Interviewer: The target is a PemK-like, MazF-like toxin from a type II toxin-antitoxin system of Pseudomonadota. Its sequence is: MAIDLPQSGQVIRYSYLWHDEYGRGLEEGRKDRPCAVILALARDDGETQVVVLPITHSPPSDPSHAVAIPAATKQRLGLDDLPSFIVLTEANRFFWPGPDLRPFETDAGSRVVYGLLPRKLFLEVRDRFVQLARAGRAGFVPRSE

The starting binder is an antibody Fv: VH: QVQLQESGPGLVKPSETLSLTCTVSGFSLNRRRLHWVRQAPGKGLEWLGVIRFLGRTEYNTPFTSRLTISVDTSKNQFSLKLSSVTAADTAVYYCARLLRTGKNHWGQGTLVTVSS VL: EIVLTQSPDFQSVTPKEKVTITCRASQSVYRFYHWYQQKPDQSPKLLIKHGSTRQSGIPSRFSGSGSGTDFTLTINSLEAEDAATYYCQQALINISTFGQGTKLEIK

Structure prediction before any mutation:
Amino acid sequence: MAIDLPQSGQVIRYSYLWHDEYGRGLEEGRKDRPCAVILALARDDGETQVVVLPITHSPPSDPSHAVAIPAATKQRLGLDDLPSFIVLTEANRFFWPGPDLRPFETDAGSRVVYGLLPRKLFLEVRDRFVQLARAGRAGFVPRSE
Amino acid sequence: QVQLQESGPGLVKPSETLSLTCTVSGFSLNRRRLHWVRQAPGKGLEWLGVIRFLGRTEYNTPFTSRLTISVDTSKNQFSLKLSSVTAADTAVYYCARLLRTGKNHWGQGTLVTVSS
Amino acid sequence: EIVLTQSPDFQSVTPKEKVTITCRASQSVYRFYHWYQQKPDQSPKLLIKHGSTRQSGIPSRFSGSGSGTDFTLTINSLEAEDAATYYCQQALINISTFGQGTKLEIK
């Protein structure tokens, strides 16, 4: 299984580490989950830096802190049929592909990418995350293990 | 300071189960990954598998049917069980903390001989 | 599964010479590969991580280069204490593999 370079807007399977868990010294998340790639930046040293946002079934207490994923999008990506939200208040940052990517099996073979978010949804998620990050309202967790 | 120490019987009969324990000190295991690696006499390093948070495991393909790695966080211990052993399983067995960042920590290794 | 093939398997070398050890991966591992040194009766010792980052206490004569599928460990002026077996390792994700090893002897 070859791992291709990442693309912004992709949904990947990832061992996301919640900001609170990182603060308590955990090295990886409690489960593997879908995550949205909001940045994939090739650096001058040949590494690609990636920022991902977690996808959860937990509705936000503040609606401005997450974006719901349309059911049709979840079906196309092969995700479950439960309501899901892209969380905007924290991210994991790592160099691609990293030890926290999680392969899953499909009829076409082993993959780490579910597919792309629709462009309008991706732009909304990215722009709202950047706005929160610029306001100091988004936490980053570096993942370089 | 992080320390890893392998222990278990040095001699195992063919067809039986090899059983080893890795005792860890200097950090809590409930938040840490641990690898098992072996080395047959005069041969190279062979990665066996890893155990992750909540006891999730990934094994090297040749061992998926025979290998079990587990953890007891209350005792800061990892275990390795390899069933149906043959002479080809004679090796020094290491437990190791292998990180992309930070320092690697290896146990001293324990020799297990498979012989009748 | 990602297979790592080292070359050469064995080399007898004169002190102060330059030594090059290569590792080839069956698919790209990007920069997620490492070099280890193992002396007799010792656990492996990490020399270089992520292809080129030398670990604390490792002499500057050791260097690593390459990315993707072809990687090189270079020892620029071999010393007697460098007699050891050298392994490459890939750690692209949680599953890892080692190369078969390269044994260096001083003569």

Where is the site?

Designer: Mostly on loops and near the toxin's two ends. All structures and binding effects here are computed, not measured. H: and L: mark the binder's heavy and light chains, numbered sequentially rather than by an antibody scheme. Unprefixed residues belong to the target.

Interviewer: What do H:R31Y, H:R56Y and L:F32W together do to binding?

Designer: Predicted binding becomes far weaker, so the start remains the running best. Originally, H:Arg31 hydrogen-bonds to the Arg24 backbone, H:Arg56 forms a salt bridge with Asp32, and L:Phe32 rests against Phe95, Trp96 and Pro97. This candidate cannot be placed reliably, and no single mutation can be blamed.

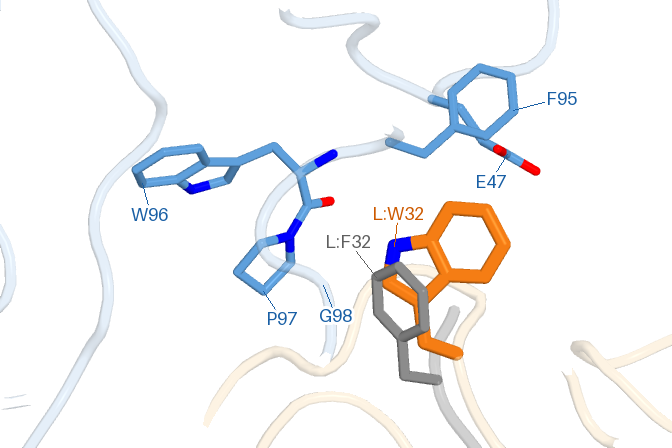
L:F32W overlaid on the earlier pose, with the old side chain gray, the new one orange, and target residues including Phe95, Trp96 and Pro97 blue. In every panel, a dashed line is a polar contact in that particular model; a bond that most other predictions lack is treated as absent in the text.

Interviewer: Does pairing H:T101Y with L:N94F help or hurt?

Designer: It helps in the prediction, and both mutations carry forward. H:Tyr101 keeps threonine's contact with Ser144 and adds a hydrogen bond from its backbone to Glu145. Where L:Asn94 only grazes Pro99 and Arg102, the larger L:Phe94 lies against them and Asp100. Either change could account for the gain.

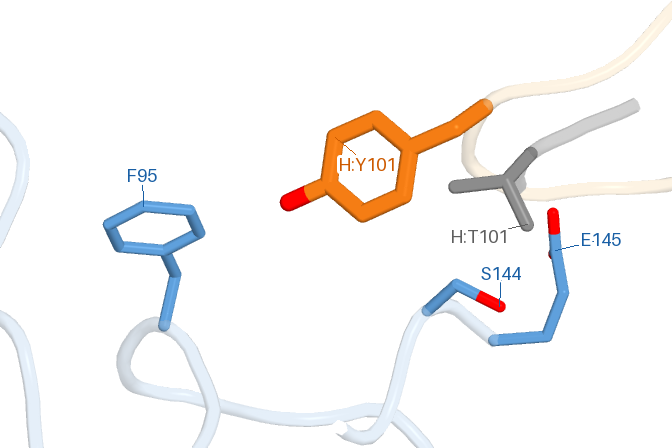
H:T101Y with Phe95, Ser144 and Glu145.

Interviewer: Would binding suffer with L:Y30I and L:I93D?

Designer: Yes, severely, by the prediction. L:Tyr30 hydrogen-bonds to the backbone from Ile3 to Leu5 and contacts Pro97, while L:Ile93 meets Pro103. The candidate has no dependable pose. Losing the hydroxyl or putting a charge beside proline could each be costly.

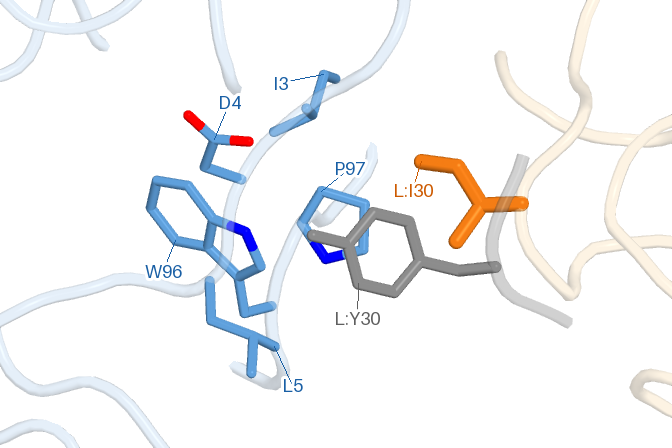
L:Y30I with Ile3, Asp4, Leu5, Trp96 and Pro97.

Interviewer: What follows from the reversion L:F94N alone?

Designer: Predicted binding is about unchanged, and the running best keeps phenylalanine. Asparagine trades the ring's packing for a hydrogen bond to the Pro99 backbone. The ring looks dispensable, which points to H:T101Y for the earlier gain, at least in that background.

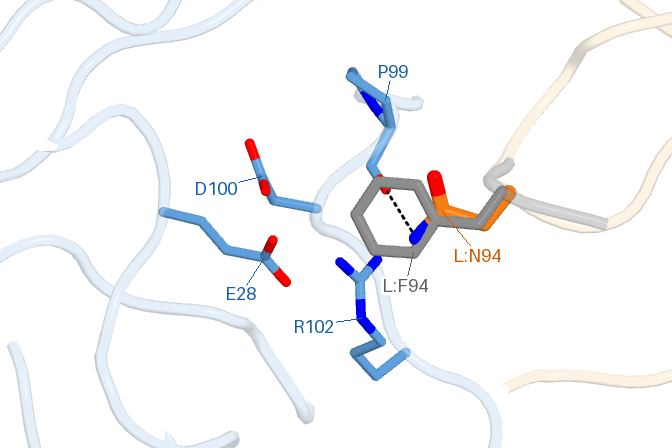
L:F94N with Glu28, Pro99, Asp100 and Arg102.

Interviewer: Is H:R33G a help or a hindrance?

Designer: A major hindrance to modelled binding. H:Arg33, in CDR-H1, forms salt bridges with Glu28 and Asp100, linking separate target loops. Glycine offers neither charge nor reach, which probably explains why no trustworthy pose emerges.

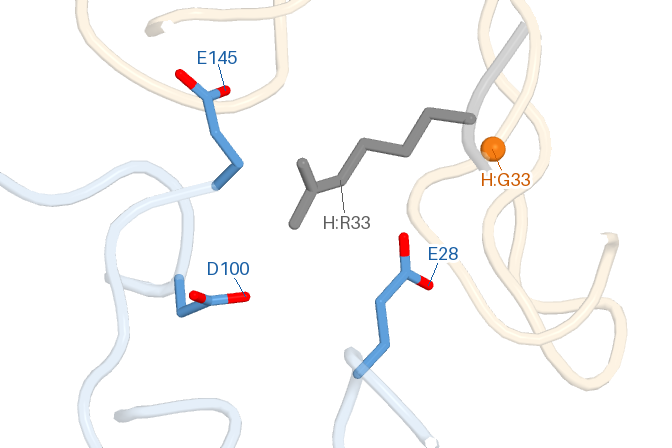
H:R33G with Glu28, Asp100 and Glu145.

Interviewer: Would H:F53S cost any binding?

Designer: No, predicted binding actually improves, making this the running best. In CDR-H2, H:Phe53 lies against Leu26 and Glu28. Serine keeps the packing and backbone hydrogen bond with Glu28, and adds a bond to the Gly29 backbone. Meanwhile H:Arg31 gains a salt bridge with Glu21, contact with Leu26 and a bond to the Glu28 backbone. A smaller side chain may let these loops fit more closely.

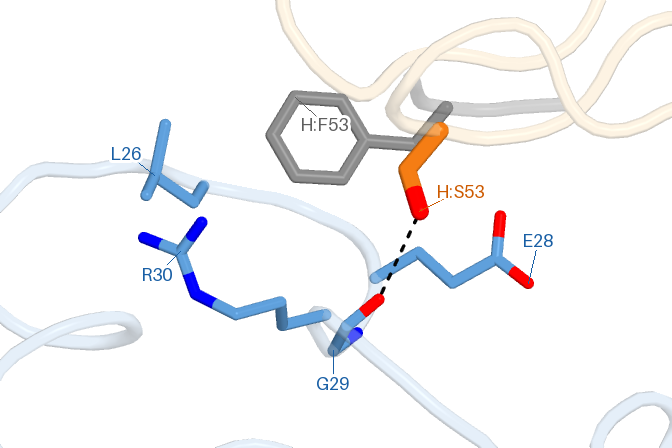
H:F53S with Leu26, Glu28, Gly29 and Arg30.

Interviewer: How does H:S28E affect binding?

Designer: Computed binding weakens, so serine stays. Neither residue at this CDR-H1 position touches the target consistently, so the contacts don't explain the loss.

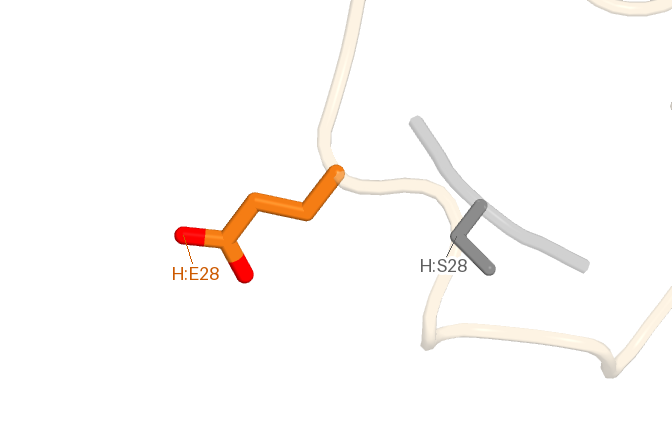
H:S28E, with the old binder overlaid on the new pose and no target residue near enough to draw.

Interviewer: Do H:R52E and H:L98Y together help or hurt?

Designer: They hurt predicted binding badly. H:Arg52 pairs with Glu28 and Asp32, despite lying near Arg102. Glutamate pairs with Arg102 instead, but puts negative charge beside Glu28, and H:Arg56 also loses its bridge to Glu28. Neither H:Leu98 nor H:Tyr98 makes lasting contact, so the charge reversal is the likelier cause, though it isn't isolated.

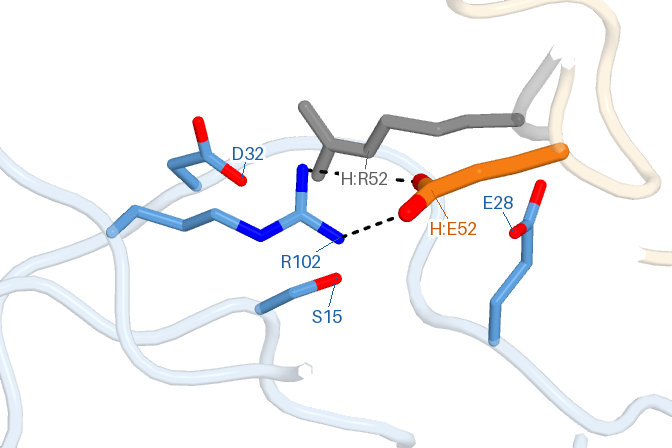
H:R52E with Ser15, Glu28, Asp32 and Arg102.

Interviewer: If H:L54D, H:R100G and L:R31H were made, would binding suffer?

Designer: No, it is expected to hold roughly steady, and the running best stands. H:Asp54 largely loses leucine's contact with Arg30. H:Gly100 gives up a bond to the Pro97 backbone and most packing against Gly98 and Pro99. L:His31 replaces the Glu47 salt bridge with a hydrogen bond and also meets Phe95. New contacts from H:Arg31 to Glu28 and Gly29 may offset the losses.

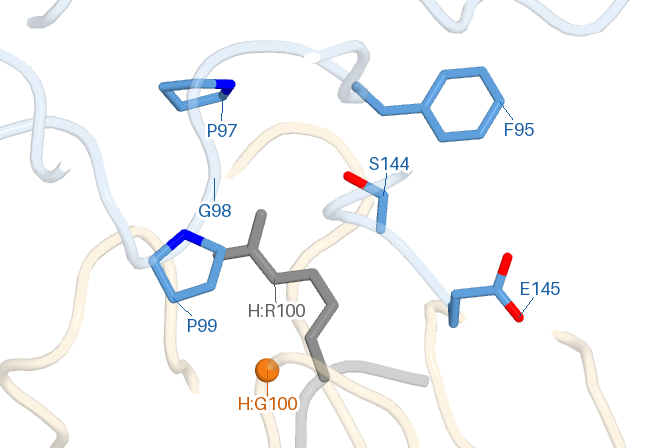
H:R100G with Pro97, Gly98, Pro99 and Glu145.

Interviewer: What is the consequence of H:R56G with L:F94I?

Designer: Much weaker predicted binding. H:Arg56 bridges to Glu28 and Asp32, bonds to the Gly29 backbone and lies along Lys31; glycine does none of that. L:Ile94 only brushes Arg102, where phenylalanine packs, and H:Arg31 loses its hold on Glu21, Leu26 and Glu28. This candidate cannot separate the mutations' effects.

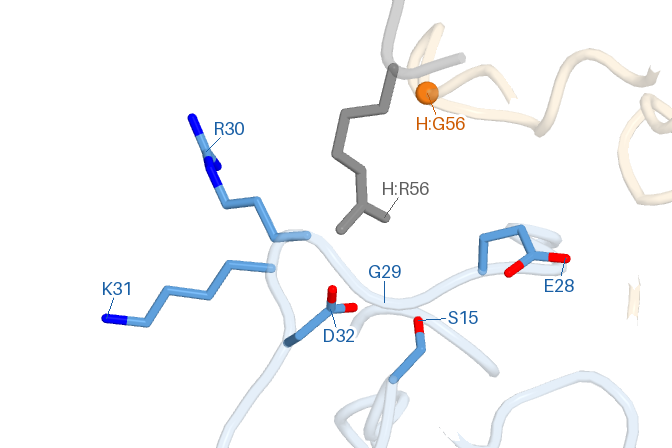
H:R56G with Glu28, Gly29, Lys31 and Asp32.

Interviewer: Does H:R56F alone help or hurt?

Designer: It hurts, according to the prediction. Phenylalanine makes no persistent contact where arginine reaches Glu28 and Asp32. Bulk apparently cannot replace positive charge and hydrogen-bond donors beside this acidic loop.

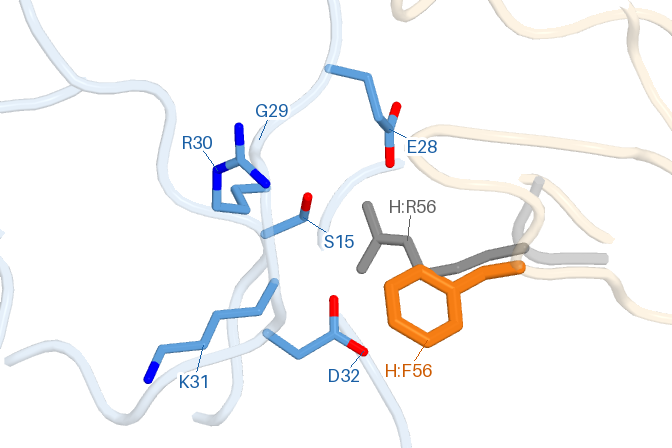
H:R56F with Glu28, Gly29, Lys31 and Asp32.

Interviewer: Would binding suffer from H:R33Y?

Designer: Yes, the predicted loss is large, and the candidate's placement is uncertain. In the running best, H:Arg33 pairs with Glu28, Asp100 and Glu145. Tyrosine fares poorly, as glycine does, suggesting that charge matters here more than filling space.

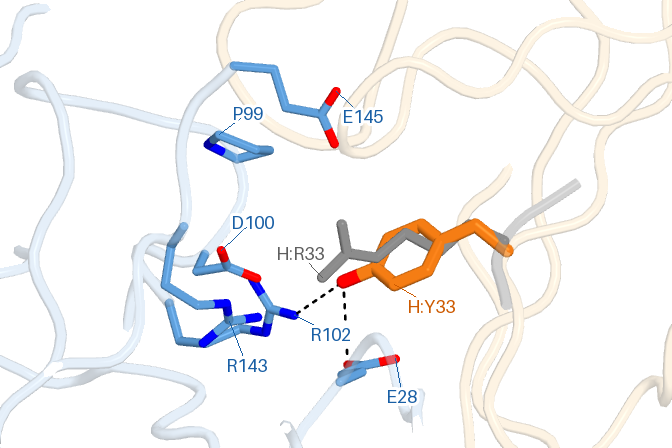
H:R33Y with Glu28, Asp100, Arg102 and Glu145.

Interviewer: What happens with H:L54G, H:Y101T and L:F94N?

Designer: Predicted binding strengthens, and this becomes the running best. Yet each position sheds packing: H:Gly54 leaves Arg30, H:Thr101 leaves Ser144 and only skims Glu145, and L:Asn94 hardly reaches Arg102. Elsewhere, H:Arg31 gains a backbone-to-backbone bond with Glu28 and contact with Gly29, while H:Arg33 bonds to the Pro99 backbone. The combination may let CDR-H1 settle better, but no single mutation earns the credit.

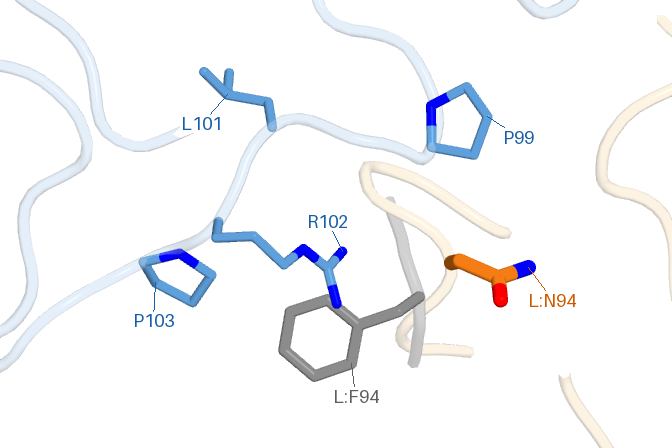
L:F94N with Pro99, Leu101, Arg102 and Pro103.

Interviewer: Is H:R32H helpful or harmful?

Designer: Harmful to computed binding. H:Arg32 forms a salt bridge with Glu27 and bonds to the Gly25 backbone. Histidine, shorter and mostly neutral, scarcely reaches Glu27, and H:Arg97 loses its own bridge to that residue. Length and charge probably both matter.

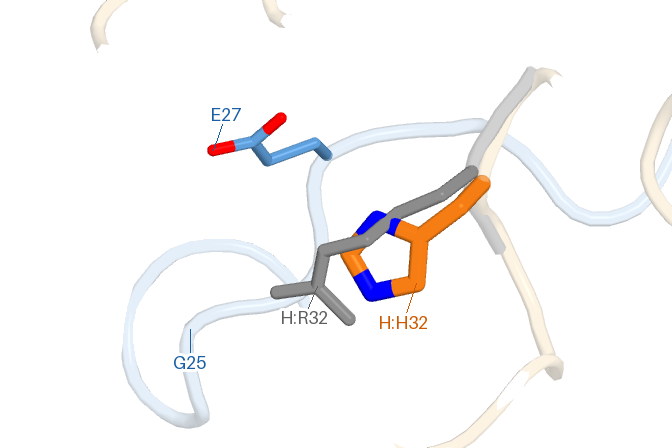
H:R32H with Gly25 and Glu27.

Interviewer: Which candidate ranks highest overall?

Designer: The one made with H:L54G, H:Y101T and L:F94N, predicted to bind far better than the start. Because the latter two are reversions, it differs from the start only by H:F53S and H:L54G. Its sequence is: VH: QVQLQESGPGLVKPSETLSLTCTVSGFSLNRRRLHWVRQAPGKGLEWLGVIRSGGRTEYNTPFTSRLTISVDTSKNQFSLKLSSVTAADTAVYYCARLLRTGKNHWGQGTLVTVSS VL: EIVLTQSPDFQSVTPKEKVTITCRASQSVYRFYHWYQQKPDQSPKLLIKHGSTRQSGIPSRFSGSGSGTDFTLTINSLEAEDAATYYCQQALINISTFGQGTKLEIK

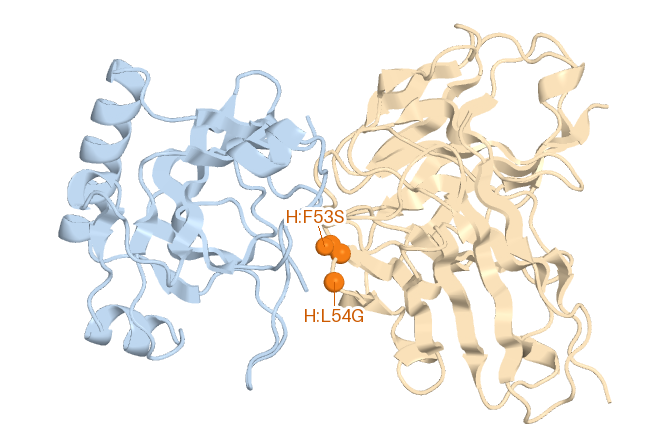
The whole final complex, with the target pale blue, the binder pale orange, and H:F53S and H:L54G marked by orange spheres.

Interviewer: What does this target want from a binder?

Designer: The predictions favor heavy-chain arginines facing its acidic loops. Single mutations support H:Arg32 at Glu27, H:Arg33 at Glu28 and Asp100, and H:Arg56 at Asp32; support for H:Arg52 comes from a paired change. Small residues are favored at H:53 and, in combination, H:54, perhaps making room for H:Arg31.

On the light chain, the modelled interface uses aromatic and aliphatic side chains, L:Tyr30, L:Phe32, L:Leu92 and L:Ile93, to cover Ile3, Leu5, Trp96, Pro97 and Pro103, though none is varied alone. L:94 accepts asparagine or phenylalanine. The predictions argue against glutamate at H:28, against disturbing that nonpolar patch, and above all against neutralizing or reversing the charges that meet Glu27, Glu28 and Asp32.